# Shaping a nanobody against the chaperone SycN

We start with a nanobody of 121 residues, modelled with its three binding loops against SycN, a type III secretion chaperone from Verrucomicrobiaceae. Every structure here is computed, and every verdict on binding comes from a prediction, with nothing measured.

The target sequence: MTSLFDETLAEFGRSIGMEGLALRENNALMLDMQRLGTLAVELIGERSEDVSISLIRQIETPDESACARLLELCHYRAPAPFPARVGWTRSGQLLFAVRMDGYLFTLPNMHQALDWLTSLHDQSSTFVRSA

The starting nanobody: QVQLVESGGGLVQAGGSLRLSCAASGFTFRYSDVHWYRQAPGKEREWVAAIYGGGGRTHYADSVKGRFTISRDNAKNTVYLQMNSLKPEDTAVYYCNVELPTISPEENNYWGQGTQVTVSA

Computed backbone of the complex, before any changes:
Amino acid sequence: MTSLFDETLAEFGRSIGMEGLALRENNALMLDMQRLGTLAVELIGERSEDVSISLIRQIETPDESACARLLELCHYRAPAPFPARVGWTRSGQLLFAVRMDGYLFTLPNMHQALDWLTSLHDQSSTFVRSA
Amino acid sequence: QVQLVESGGGLVQAGGSLRLSCAASGFTFRYSDVHWYRQAPGKEREWVAAIYGGGGRTHYADSVKGRFTISRDNAKNTVYLQMNSLKPEDTAVYYCNVELPTISPEENNYWGQGTQVTVSA
Repeated sequence: MTSLFDETLAEFGRSIGMEGLALRENNALMLDMQRLGTLAVELIGERSEDVSISLIRQIETPDESACARLLELCHYRAPAPFPARVGWTRSGQLLFAVRMDGYLFTLPNMHQALDWLTSLHDQSSTFVRSA
Repeated sequence: QVQLVESGGGLVQAGGSLRLSCAASGFTFRYSDVHWYRQAPGKEREWVAAIYGGGGRTHYADSVKGRFTISRDNAKNTVYLQMNSLKPEDTAVYYCNVELPTISPEENNYWGQGTQVTVSA
């Protein structure tokens, strides 16, 4: 049952000034959020029952100490609304992602997730240079 | 329904100050890049300042650097332009512009109606 996902995504779209926001055929959506980064929303899991929300920014290749600090940022932070992971795209862009159960994918949780992913990227900018 | 309302314009003497406001309703500014532009009679519209989503980095046209400050108040969903040391050449209609997220390379932006700023010698 996907109507909750569809409703939440449409509501999120309206909250940011976009009508008719929906997942594409590959159960994923990518938004160019300008300077905020690229926002990706995907259905994941074997039954497409969970949601992955990612924010991606282009960075200069980090050195070894910056990589360690990125890992610590996700490991030692104060309580987070959702578990977060750091990673890289194939092209080397910095990615922070959260995963939530589908029934938790609500408009408030989507905004909270986006705010948190934004905060992680902003915190990382003190030791990682944008490209 | 996206709405932008500028306010704060008026008549002021050279050397004076004004603060312009751009209030959004129907969506939130904090994820979006917001710009101020201005247009004097008989001239092309000119970019003035920007405040970006996320970290809120700011940029200014050379003609206003050091005199104008752009800022945001996310609780009020409002962006401000503080204009100090105003000069007669700052006389223009000032417009707020927001760039919204896109799925494709198409532009998705909105303009306010503008607010008049007049600086007398």

Numbering runs sequentially along each chain, with no antibody scheme. In CDR1, the binder's Y31 lies among target residues I16, M33, L36, H111 and L114, and hydrogen bonds to H111 and D115. Beside it, R30 forms a salt bridge with the target's D115, F27 leans on I16, and T28 bonds backbone to backbone with S15. The binder's D33 touches the target's Q34 and R35, and Y52 in CDR2 also meets R35.

In CDR3, L100 rests on the target's G17 and P101 on I16 and M33. T102 pairs its backbone with the target's D32, while I103 covers M18, L21, L29 and L31.

We compare each mutant with the best design so far, which we call the reference.

## 1. Y52->F

Our first mutant is Y52->F, and its predicted binding is on par with that of the reference. Tyrosine both lies against the target's R35 and hydrogen bonds to it. Phenylalanine keeps the ring contact but has no hydroxyl for the bond, which suggests that this bond contributes little overall. We keep the starting design.

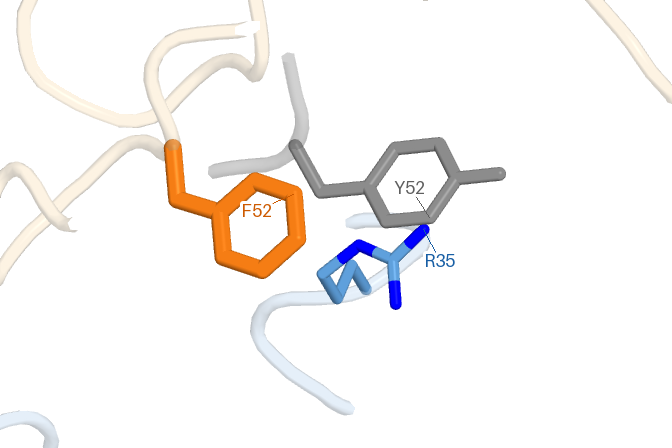
Y52->F beside the target's R35, with the old side chain in gray, the new one in orange and target residues in blue. Dashes in these pictures mark polar contacts in a single prediction; only those that persist from model to model count as bonds in the text.

## 2. T102->V

The binder is altered by T102->V, and its predicted grip loosens. Threonine has a backbone hydrogen bond with the target's D32, but the valine mutant cannot be placed on the target with confidence. Valine is nearly the same shape and could in principle make that bond, so the contacts leave the loss unexplained. The reference stands.

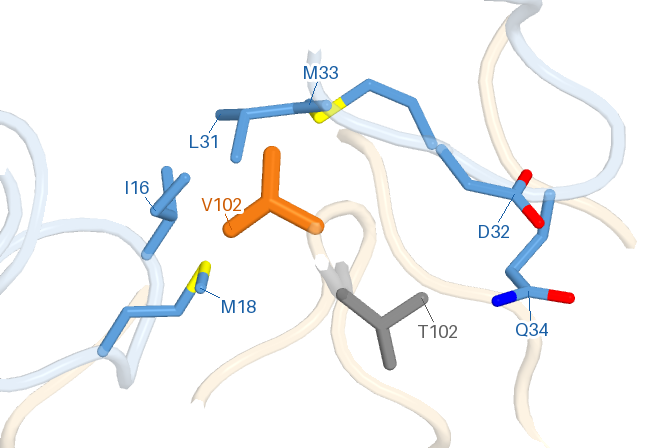
T102->V laid onto the earlier design's pose, with target residues I16, M18, L31, D32, M33 and Q34.

## 3. G26->Q

Next we evaluate G26->Q, which is predicted to help binding. Glycine and glutamine alike only graze the target's R14, although over in CDR3, L100 gains a backbone hydrogen bond to the target's Q34. Replacing a flexible glycine may steady CDR1, but the local contacts offer no explanation. This mutant becomes the reference.

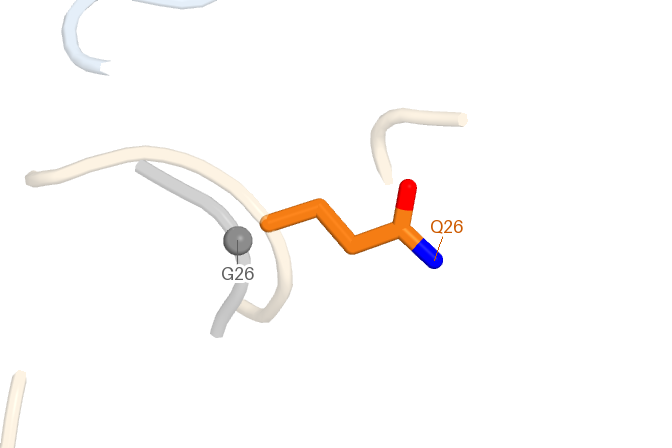
G26->Q, with no target residue close enough to be drawn.

## 4. Y52->I/G55->F

Grafting Y52->I/G55->F onto the reference greatly loosens its predicted grip. Before the swaps, Y52 engages the target's R35 and the G55 backbone hydrogen bonds to the target's D122. Afterwards, no reliable pose emerges. Isoleucine offers arginine neither a ring nor a charge, and phenylalanine may crowd a turn that suits glycine. Either could be responsible, and we keep neither.

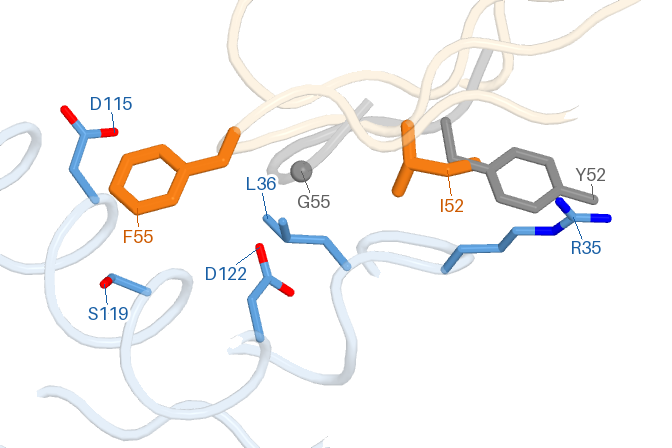
Y52->I/G55->F, with target residues R35, L36, D115, S119 and D122.

## 5. Y52->E/I103->R

With Y52->E/I103->R present, the binder's hold is expected to tighten. Glutamate gives up tyrosine's hydrogen bond but stays against the target's R35, and the binder's D33 now forms a salt bridge with that arginine. Acidic side chains around a positive one make chemical sense.

The other swap is harder to read. Isoleucine covers the target's M18, L29 and L31, whereas arginine keeps only M18 and comes near the like charge of the target's R24. We cannot divide the credit, and both swaps enter the reference.

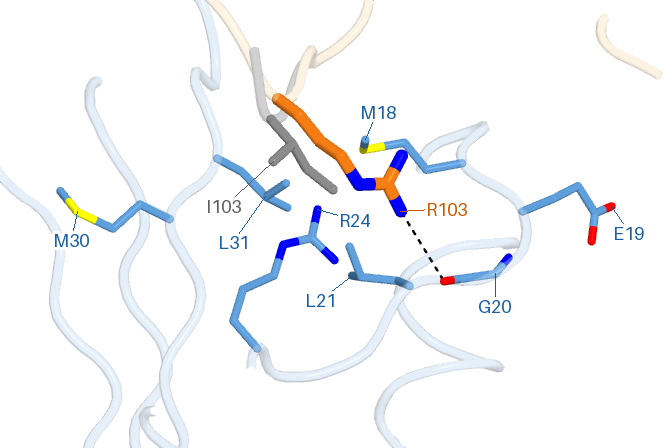
I103->R, one of this mutant's swaps, among target residues including M18, L21, R24 and L31.

## 6. S104->N

Now consider S104->N, whose computed binding is weaker than that of the reference. Serine just brushes the target's D32, and asparagine finds no lasting contact. Next door, however, T102 loses its backbone bond with D32, and the binder's E99 leaves the target's Q34. Some contacts appear elsewhere, but the swap may unsettle the way CDR3 meets the target's strand. We set it aside.

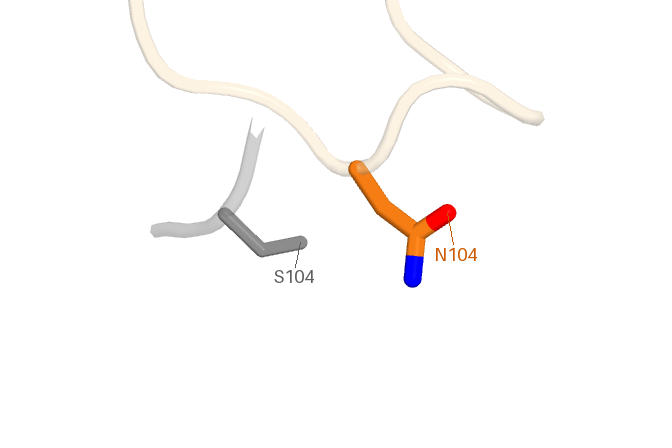
S104->N, with the old binder laid onto the new pose and no target residue near enough to draw.

## 7. T102->V/P105->S

We alter the binder by T102->V/P105->S, and its modelled grip tightens. Position 102 trades its backbone bond with the target's D32 for contact with M18, a good hydrophobic partner for valine. Proline at 105 only skims D32, and serine has no steady partner. In CDR1, F27, T28 and Y31 gain contacts with the target's G17, S15 and F12, respectively.

Remember that T102->V alone fared worse in the starting design. Its surroundings have changed, and removing the proline may let the loop settle differently, though that is an inference. We carry both swaps forward. In this new reference, R103 has left M18 for a salt bridge and a backbone bond with the target's D32, and E52 forms a salt bridge with the target's R35.

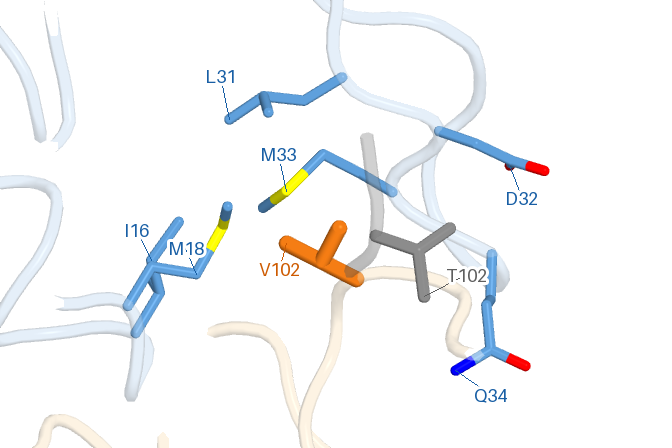
T102->V, one swap of the pair, with target residues I16, M18, L31, D32, M33 and Q34.

## 8. R57->K/E106->S

We evaluate R57->K/E106->S, which is predicted neither to help nor to hurt. Neither position holds a steady target contact, before or after. Notice, though, that R103 loses its contacts with the target's D32 at no evident cost, while V102 picks up the target's M33. The reference is unchanged.

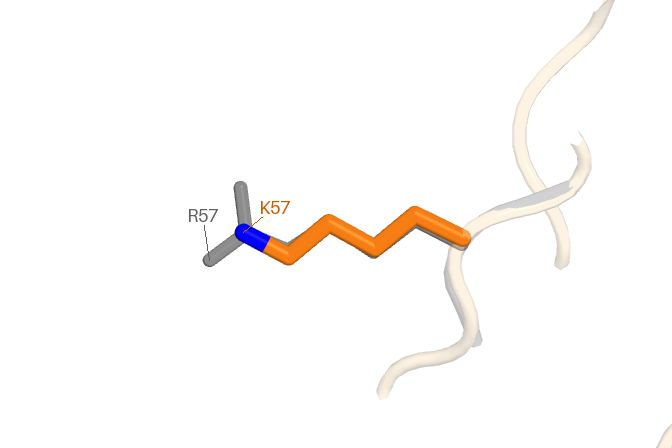
R57->K, one swap of the pair, with no target residue within drawing range.

## 9. E106->S

Grafting E106->S alone onto the reference leaves its predicted grip about the same. Glutamate and serine both stay clear of the target, and R103 again lets go of the target's D32. So that salt bridge seems dispensable here, and R57->K apparently made little difference in the previous mutant. We stay with the reference.

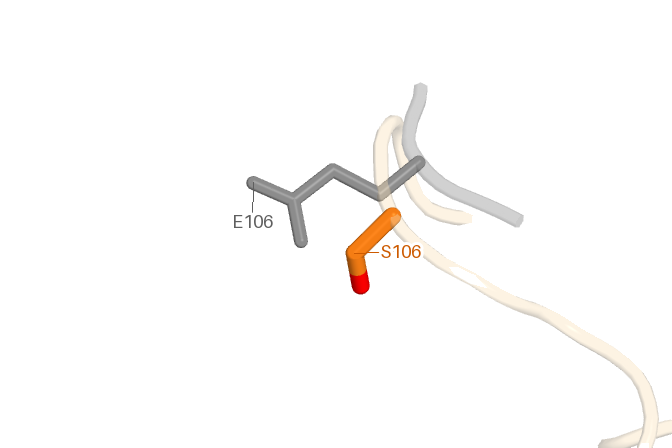
E106->S, with no target residue close enough to appear.

## 10. P101->T

With P101->T in place, the binder's hold is expected to loosen. Proline sits against the target's I16 and M33 and bonds backbone to backbone with Q34. Threonine retains a backbone bond to Q34 but loses the hydrophobic contacts, and R103's backbone bond with the target's D32 goes too. Proline's compact, rigid ring probably both fills this spot and shapes the loop, so it stays.

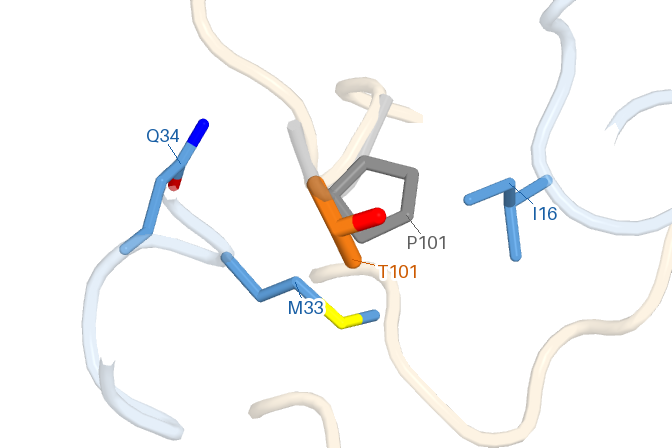
P101->T beside target residues I16, M33 and Q34.

## 11. R103->V

For the R103->V mutant, predicted binding is far weaker than that of the reference. Arginine lies along the target's D32 and Q34, whereas valine makes only glancing contact with the patch around M18, L21 and L31. The damage reaches CDR1, where R30 loses the target's H111 and Y31 loses F12. Valine may be too short to engage either surface well. We discard it.

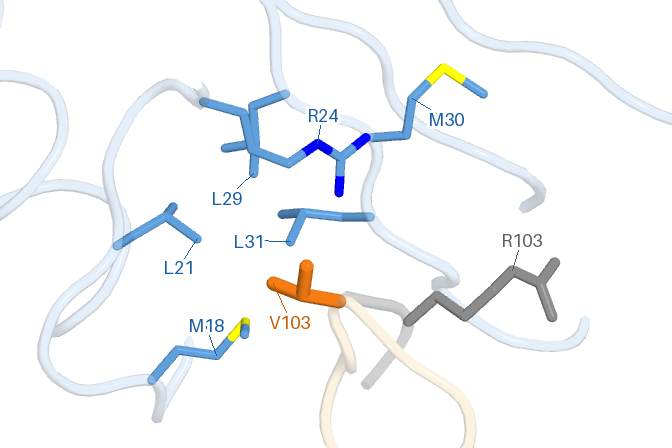
R103->V, with the old binder laid onto the new pose, near target residues M18, L21, R24, L29, M30 and L31.

## 12. V34->M/R103->I

The binder is altered by V34->M/R103->I, and its predicted grip loosens sharply. The binder's position 34 has no steady target contact with either side chain. Isoleucine at 103 abandons the target's D32 for M18 and L21. V102 takes over the backbone bond to D32, and P101 loses its backbone pairing with the target's Q34. The loop seems to shift, but this mutant alone cannot apportion the loss. Neither swap is kept.

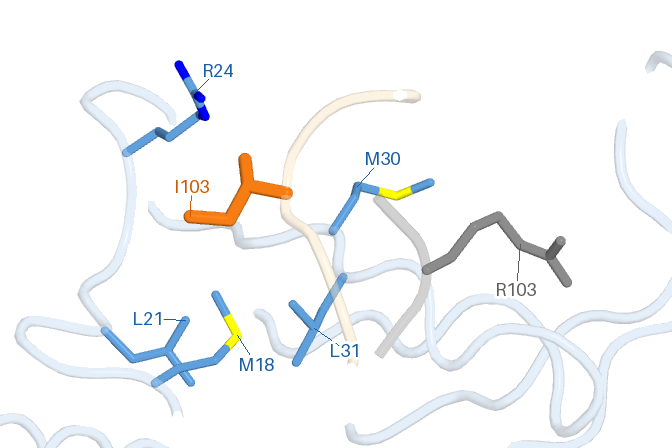
R103->I, one swap of the pair, with the old binder laid onto the new pose, near target residues M18, L21, R24, M30 and L31.

## 13. R103->I

Evaluated by itself, R103->I is predicted to hurt binding. Isoleucine moves onto the target's M18 and L29, and again P101 loses its backbone pairing with Q34 while Y31 loses F12. Since arginine's salt bridge looked dispensable earlier, its value may lie in how it positions the loop.

The drop is smaller than in the previous mutant, so V34->M probably added a cost, perhaps by disturbing the nanobody's core beneath CDR1. We keep R103.

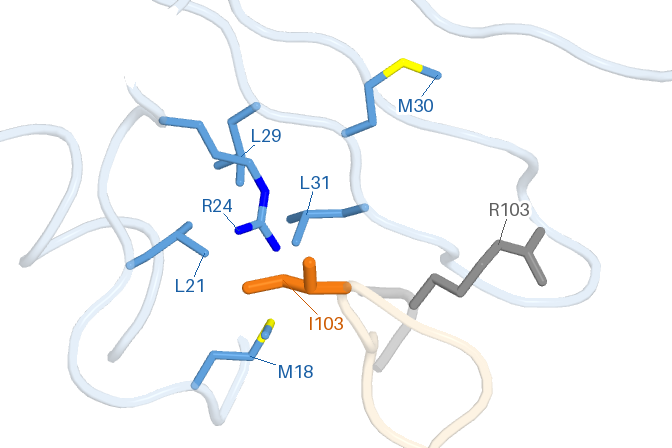
R103->I, with the old binder laid onto the new pose, among target residues including M18, L21, L29 and L31.

## 14. V102->S

Grafting V102->S onto the reference loosens its modelled grip. Serine gives up valine's contact with the target's M18 and makes a backbone bond with D32, as threonine once did. Meanwhile P101 loses its backbone pairing with the target's Q34. In this version of the loop, a small hydrophobic side chain appears to suit the position better than a polar one. Valine remains.

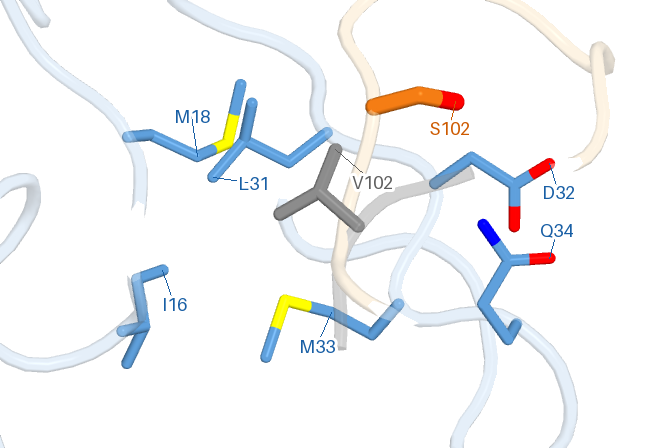
V102->S, with target residues I16, M18, L31, D32, M33 and Q34.

## 15. P101->F

With P101->F present, the binder's hold is expected to loosen greatly. Proline fits against the target's I16 and M33, but with phenylalanine the complex has no trustworthy pose. Taken with the threonine mutant, this suggests that being hydrophobic is not enough, and that proline's size and backbone constraint matter. The reference stands.

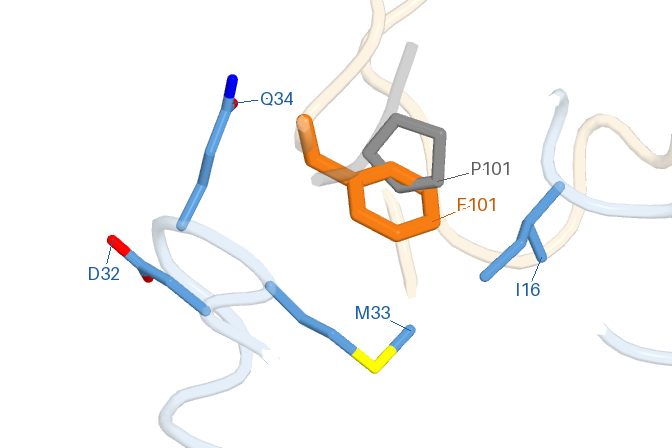
P101->F beside target residues I16, D32, M33 and Q34.

## What this target wants

Our best design is mutant 7, which carries G26->Q/Y52->E/T102->V/I103->R/P105->S. Its interface is modelled with confidence, and its predicted binding is far better than at the start.

The final sequence: QVQLVESGGGLVQAGGSLRLSCAASQFTFRYSDVHWYRQAPGKEREWVAAIEGGGGRTHYADSVKGRFTISRDNAKNTVYLQMNSLKPEDTAVYYCNVELPVRSSEENNYWGQGTQVTVSA

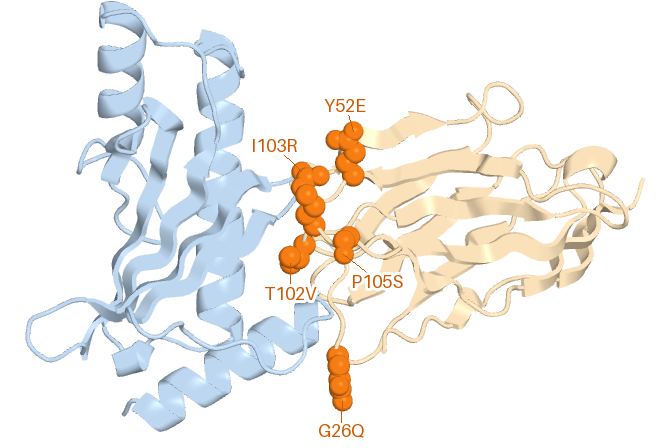
The whole final complex, with the target in pale blue, the binder in pale orange and the side chains that differ from the start as orange spheres.

The predictions favor a binder whose CDR1 sets an aromatic Y31 into the target's hydrophobic patch around F12, I16, M33, L36 and L114, with F27 on I16 and a positive R30 facing D115. We never vary these binder residues, so their case rests on contacts alone. Glutamine is preferred to glycine at 26, for unclear reasons. Around the target's R35, the best design places the acidic D33 and E52, though an aromatic ring at 52 is also accommodated.

In CDR3, the predictions favor proline at 101 against the target's I16 and M33, valine at 102 against M18, and arginine at 103 along D32 and Q34. Treat these as a set, since valine succeeds only in a loop that also has R103 and S105. Binder positions 57 and 106 tolerate the swaps tried.

They disfavor replacing P101, putting serine at 102 or asparagine at 104, and giving 103 a branched hydrophobic side chain in the finished loop. They also argue against combining isoleucine at 52 with phenylalanine at 55, and probably against methionine at the binder's position 34.